Q: The target is a DUF2505 domain-containing protein from Corynebacterium: MSASKTEQRDFAQPIDRVYEICCSEEFLLRSGGTSERPVTIVDSRYEHRDDGSVFSEATAEQVMQPPEDAGEDAKPKTLRMTQSSTVFPLENGSFRIESEASLPGNTGRMSITFRYSASSGGVEQGETNQVGEKPLGCHVEAKATAKSRIPVVGRKLEKSVVSSLGSSLDRTIERINNLATQTRGQ

The starting minibinder is: GVEKELKAFVKDFDKEKDKFEPDFVETIYDLIDSAKKFIKKGKYKEAALLLYLLEFLFYGKYFFFMNN

Folding the sequences together gives this model.
């Protein structure tokens, strides 16, 4: 049994630009850590494949200190996760990214498929090029799937994994916009 | 022990829960309650595994969406 969730968004970036950003090493291999919760990438791969796809894989670690009152035998824990993504070639105004990772202890799997497409590009292109022209946009549909084999709590865990998809998609779009603006705003 | 670690996790999560979707927050509290029940029944191995998964869900969110 598995859980899934689908989210959709529109944002104001041309599909060619989105594809370029999503293929970049900067986008694919960025750590999501903060100064309070630093995340270290301890291993990574980035490959342009012969079929035109781009593959990335990263192993990231975060060390968690034991509570101060846990006693002298308490040891730091390391959260470790390996995530891979494959960016498939842009064709006919659309492309997809397939990302996956294992749940800790091989207790299950997570995956997300992102499908980016020019948002009604033909319809949007049919409007005007003048003042008030709508910019070319992008539509993204993301579907997250989680499957756990843990007895009793597996369904709750699966729901927890997919329940964050919306906010994660919003953060992904924000990152894409920042990278697109960063290059333009030079 | 696992009980002290769970209490520390709950303190950390409570400080940041407003940064997450309400449905996610609800599912995290449901899992926390399950871990507390395991501890009350003396099922410490099960509680420890669930705590590790909770830590993954909360902190691993930064990993899973490294593109953010």
């Amino acid at each position: 049994m598995s859980a899934s969730k689908t989210e959709q968004r529109d944002f104001a970036q041309p599909i060619d630009r989105v594809y370029e950003i999503c293929c970049s090493e900067e986008f694919l291999l960025r750590s999501g850590g903060t100064s309070e919760r630093p995340v270290t990438i301890v291993d990574s791969r980035y490959e342009h494949r012969d079929d035109g796809s781009v593959f990335s894989e990263a192993t990231a670690e975060q060390v968690m200190q034991p509570p101060e009152d846990a006693g002298e035998d308490a040891k730091p824990k390391t959260l470790r996760m390996t995530q891979s993504s494959t960016v498939f070639p842009l064709e006919n105004g659309s492309f997809r990214i397939e990302s996956e990772a294992s749940l800790p202890g091989n207790t299950g799997r997570m995956s997300i498929t992102f499908r980016y497409s020019a948002s009604s590009g033909g319809v949007e292109q049919g409007e005007t090029n003048q003042v008030g022209e709508k910019p070319l946009g992008c539509h993204v549909e993301a579907k997250a799937t989680a499957k756990s084999r843990i007895p009793v709590v597996g369904r709750k865990l699966e729901k927890s994994v997919v329940s964050s998809l919306g906010s994660s998609l919003d953060r992904t779009i924000e990152r894409i916009n920042n990278l697109a603006t960063q290059t333009r705003g030079q | 022990g696992v009980e002290k670690e769970l209490k520390a996790f709950v303190k950390d999560f409570d400080k940041e829960k407003d940064k997450f979707e309400p449905d996610f927050v609800e599912t995290i509290y449901d899992l926390i309650d399950s871990a507390k029940k395991f501890i009350k029944k003396g099922k410490y191995k099960e509680a420890a595994l669930l705590l590790y998964l909770l830590e993954f869900l909360f902190y691993g969110k930064y990993f899973f969406f490294m593109n953010n």

All structures and binding outcomes here are computed predictions rather than measurements.

Does the binder mutation F58H cost us anything in binding to the target?

A: No, predicted binding rises sharply. On helix 3, F58 only grazes target R37, and histidine finds no lasting partner. The binder shifts, bringing its A8 against target D69 and A70, and its F56 against target L79. The benefit may come from this repositioning. F58H joins the parent sequence.

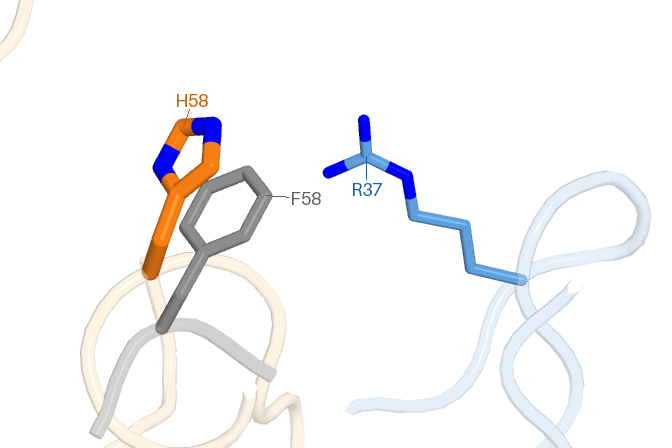
F58H beside target R37, with the old side chain gray, the new one orange and target residues blue. Each close-up shows one of several predicted models, with close polar atoms joined by dashes; the discussion ignores those that don't recur across predictions.

Q: Would K61S be expected to compromise the binder's hold?

A: Yes, it likely would. On helix 4, K61 rests against target G32, R37 and Q62, and its backbone hydrogen-bonds to G32 and Q62. Serine keeps none of this, suggesting that the long side chain helps seat the helix in this pose.

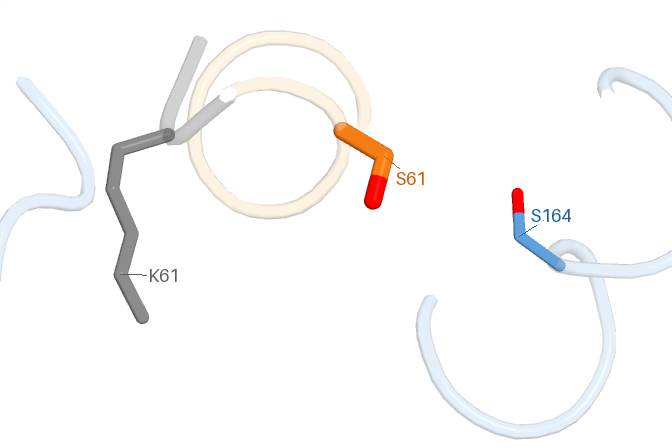
K61S near target S164, with the old binder laid onto the new pose.

Q: Is a variant with E5W, Y52E and E55L predicted to bind weaker than the parent sequence, or stronger?

A: Weaker, according to the prediction. E5 on helix 1 and E55 on helix 3 both give up salt bridges to target K77, while position 52 loses its packing against target L79 and P104. W5 spreads over target M64 to P67, apparently without compensating. No single mutation can be blamed.

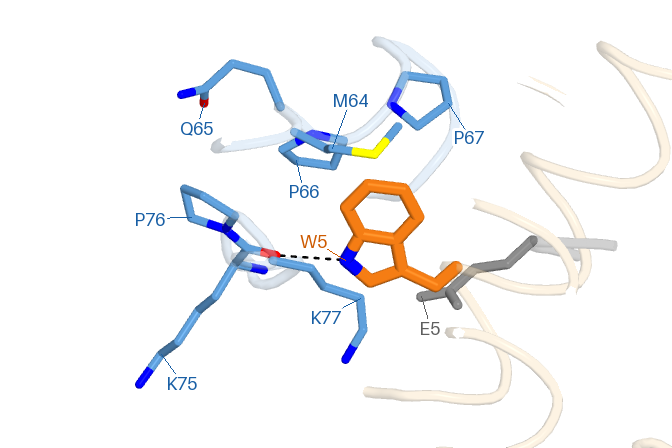
E5W among target M64 to P67 and K75 to K77.

Q: Is binding diminished in the K61Q variant?

A: Yes, it is predicted to fall. Glutamine loses the lysine's contacts with target G32, R37 and Q62, and only brushes target S164 and S167. A fairly long polar side chain seems insufficient to preserve that arrangement.

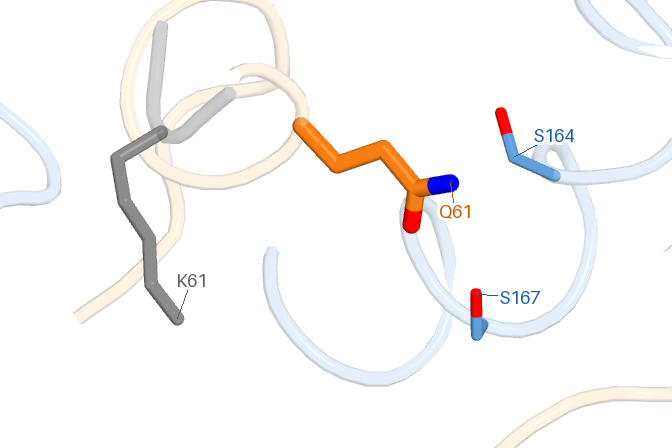
K61Q near target S164 and S167, with the old binder laid onto the new pose.

Q: Does E21M cost us any binding?

A: Yes, modelled binding drops. E21, in a binder loop, forms a salt bridge with target K5 and a hydrogen bond to the backbone of target S167. Methionine instead leans on target G166, and the pose changes. The lost polar attachment may be responsible.

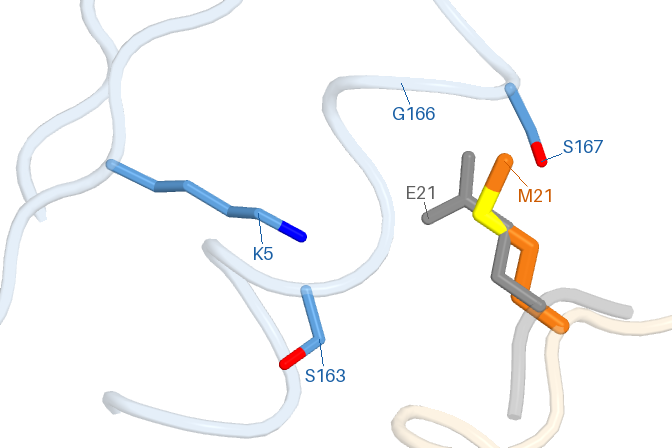
E21M with target K5, S163, G166 and S167.

Q: Would L53E, F56V and Y62W together compromise the predicted hold?

A: Yes, probably severely. In the parent sequence, L53 and F56 on helix 3 cover a hydrophobic patch including target L79, M81, P104 and L157, while Y62 meets target S31, V39 and A60. The variant cannot be placed reliably, so its contacts are unknown. Adding charge and removing bulk at that patch could hurt, but the three effects cannot be separated.

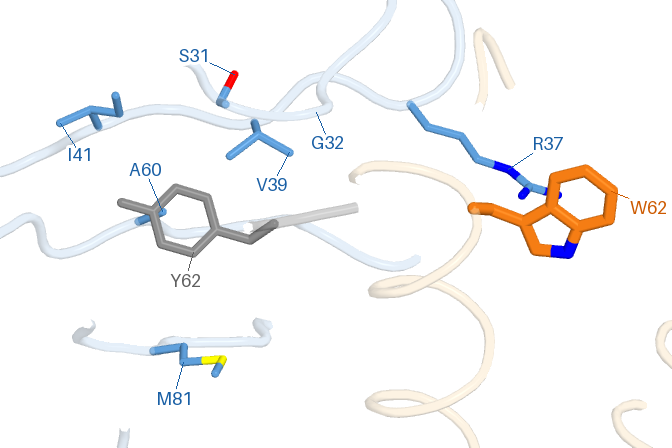
Y62W near target S31, V39 and A60, with the variant laid onto the earlier pose.

Q: Would the E55M variant be expected to bind weaker or stronger?

A: Probably neither. Methionine forfeits the salt bridge to target K77, but still lies against that lysine and adds target M64. The extra packing may offset the lost charge pair. The parent sequence keeps E55.

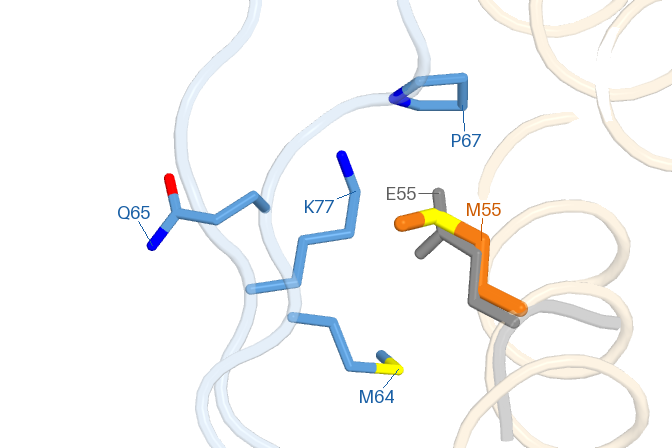
E55M with target M64, Q65, P67 and K77.

Q: Is binding diminished with E21D, K61S and F63H combined?

A: No, it is predicted to improve. D21 hydrogen-bonds to target S167, S61 makes only glancing contact, and H63 loses the phenylalanine's contact with target Q83. The binder resettles, and its Y62 hydrogen-bonds to the backbone of target S160 and V161. Since K61S alone is unfavorable, context seems to matter, and no one mutation earns the credit. All three enter the parent sequence.

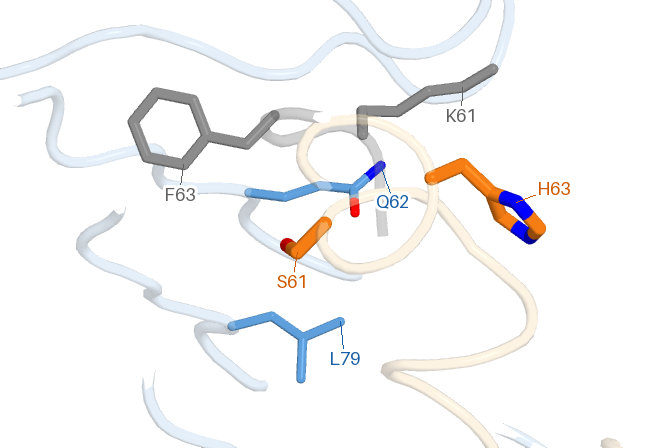
K61S and F63H near target Q62 and L79, with the old binder laid onto the new pose.

Q: Do G60I, F64P and N67P cost us anything?

A: Yes, a great deal of predicted binding. I60, in the loop before helix 4, reaches target S164, but positions 64 and 67 lose their backbone hydrogen bonds to target R30, and the binder moves. Prolines may distort the helix and replacing glycine may strain the loop, though neither effect is isolated.

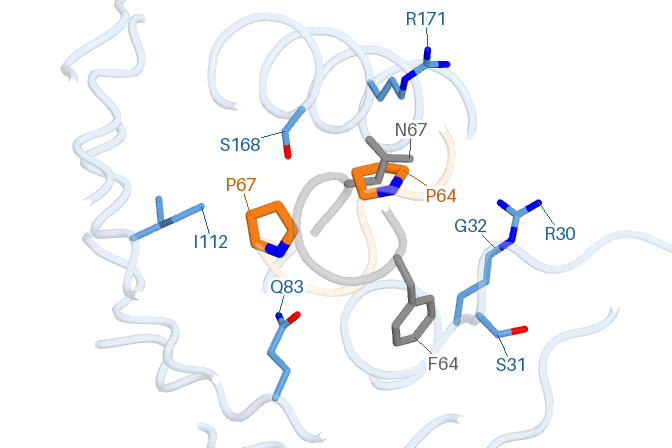
F64P and N67P with target R30, Q83, S168 and R171.

Q: Would L31W be expected to loosen the binder's hold?

A: Yes, probably drastically. L31 on helix 2 nestles against target K156 and L157. With tryptophan, no dependable binding arrangement emerges, perhaps because its rings are too bulky to fit between the helices.

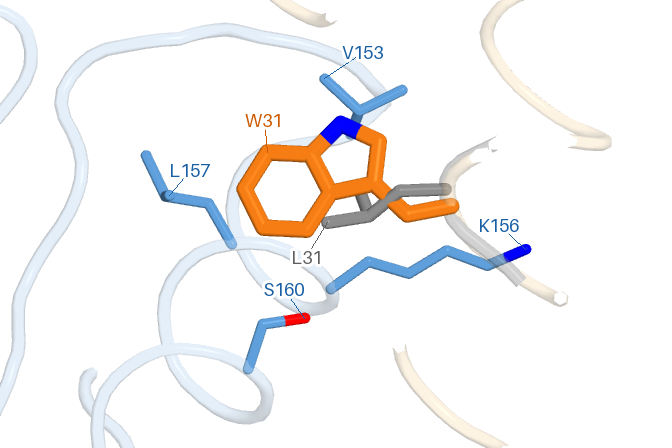
L31W with target V153, K156, L157 and S160.

Q: Is a variant with D21K, L31I and S61L predicted to bind weaker or stronger?

A: Much weaker, as modelled. K21 loses the hydrogen bond to target S167, and I31 touches target V153 instead of K156 and L157. Binder S34 also loses its bond to target K156. These losses may outweigh L61's new packing around target V39, L79 and M81, but each mutation's share is unclear.

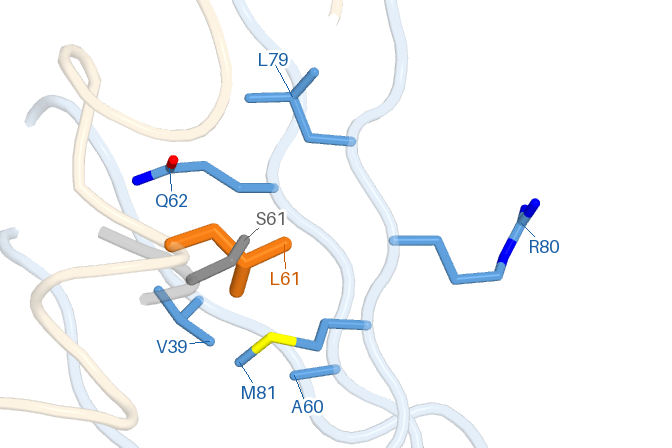
S61L with target V39, A60, Q62 and L79 to M81.

Q: Is binding diminished in the F56L variant?

A: Yes, greatly, according to the prediction. F56 spans target M81, L103, P104 and M110, whereas leucine reaches only P104. This hydrophobic patch appears to need the larger aromatic side chain.

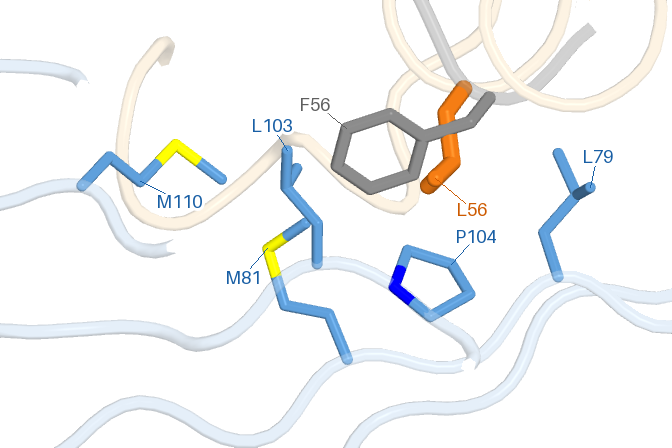
F56L with target L79, M81, L103, P104 and M110.

Q: Does F64I cost us any binding?

A: No, computed binding roughly holds. F64 on helix 4 touches a broad area including target R30 to G32, V39 and Q83. Isoleucine retains only G32 and V39, so the ring's wider packing seems to add little. The parent sequence is unchanged.

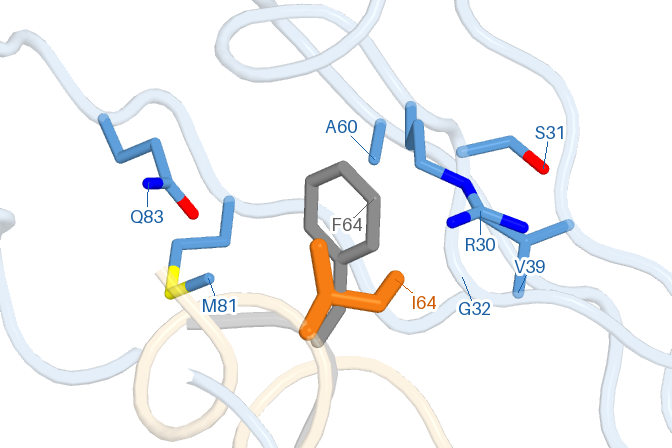
F64I with target R30 to G32, V39 and Q83.

Q: Would F64Q compromise the hold?

A: Unlikely; the hold is predicted to tighten. Glutamine gives up the ring's packing and hydrogen-bonds to the backbone of target R30, while binder N67 gains a backbone hydrogen bond to target T172. An amide may suit the target loop around R30 better than a hydrophobic group does. F64Q joins the parent sequence.

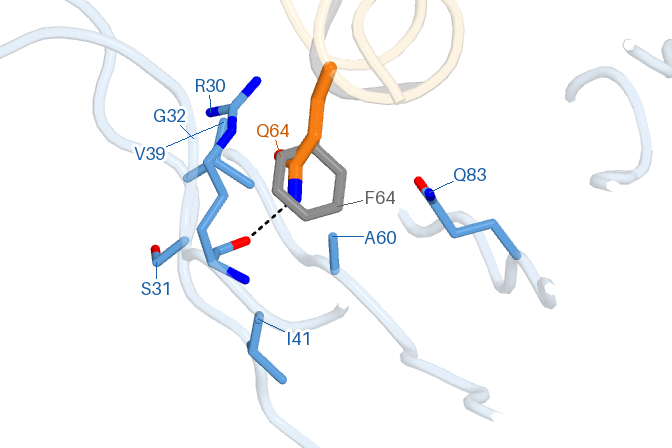
F64Q with target R30 to G32, V39, I41 and Q83.

Q: Would the S34Q variant be expected to bind weaker or stronger?

A: Its predicted binding is far weaker. S34 on helix 2 hydrogen-bonds to target K156, while the longer glutamine rests on target V153 instead. Serine's short reach may be what allows that bond.

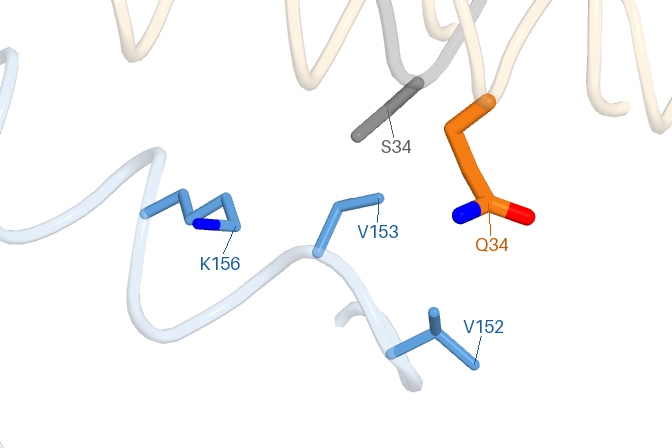
S34Q with target V152, V153 and K156.

Q: Is binding diminished in the D12W variant?

A: Yes, a steep fall is expected. On helix 1, a salt bridge to target R37 is exchanged for packing against target P67, and binder E5 loses its salt bridge to target K77. Charge pairing seems more useful here than bulk.

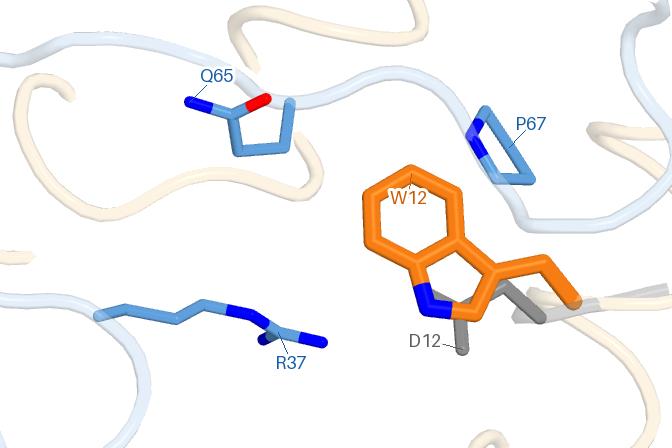
D12W with target R37, Q65 and P67.

Q: Which design comes out best overall?

A: The one carrying E21D, F58H, K61S, F63H and F64Q. It has a confidently modelled interface and is predicted to bind far better than the start.

Its sequence is: GVEKELKAFVKDFDKEKDKFDPDFVETIYDLIDSAKKFIKKGKYKEAALLLYLLEFLHYGSYHQFMNN

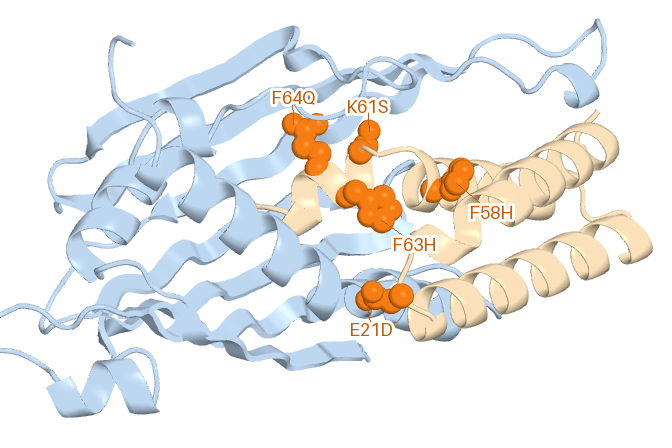
The final complex, with the target pale blue, the binder pale orange and side chains that differ from the start as orange spheres.

Q: What does this target want from a binder?

A: The predictions favor a hydrophobic center on helix 3, with aromatic F56 against target M81, L103, P104 and M110, flanked by binder Y52 and L53. On helix 2, they favor leucine at 31 and a small hydrogen-bonding serine at 34, both facing target K156.

Around that center, they favor acidic binder residues: D12 by target R37, D21 by target S167 and probably E5 by target K77. Binder position 55 accepts glutamate or methionine. On helix 4, polar Q64 is preferred beside the backbone of target R30. Binder F65 and M66 lie against target I112, though no mutation tests them.

The predictions argue against shrinking F56, enlarging L31 or S34, or replacing the acids at 12 and 21 with hydrophobic residues. Charge at 52 or 53 and prolines in helix 4 also look unfavorable, although that evidence comes only from combined mutations.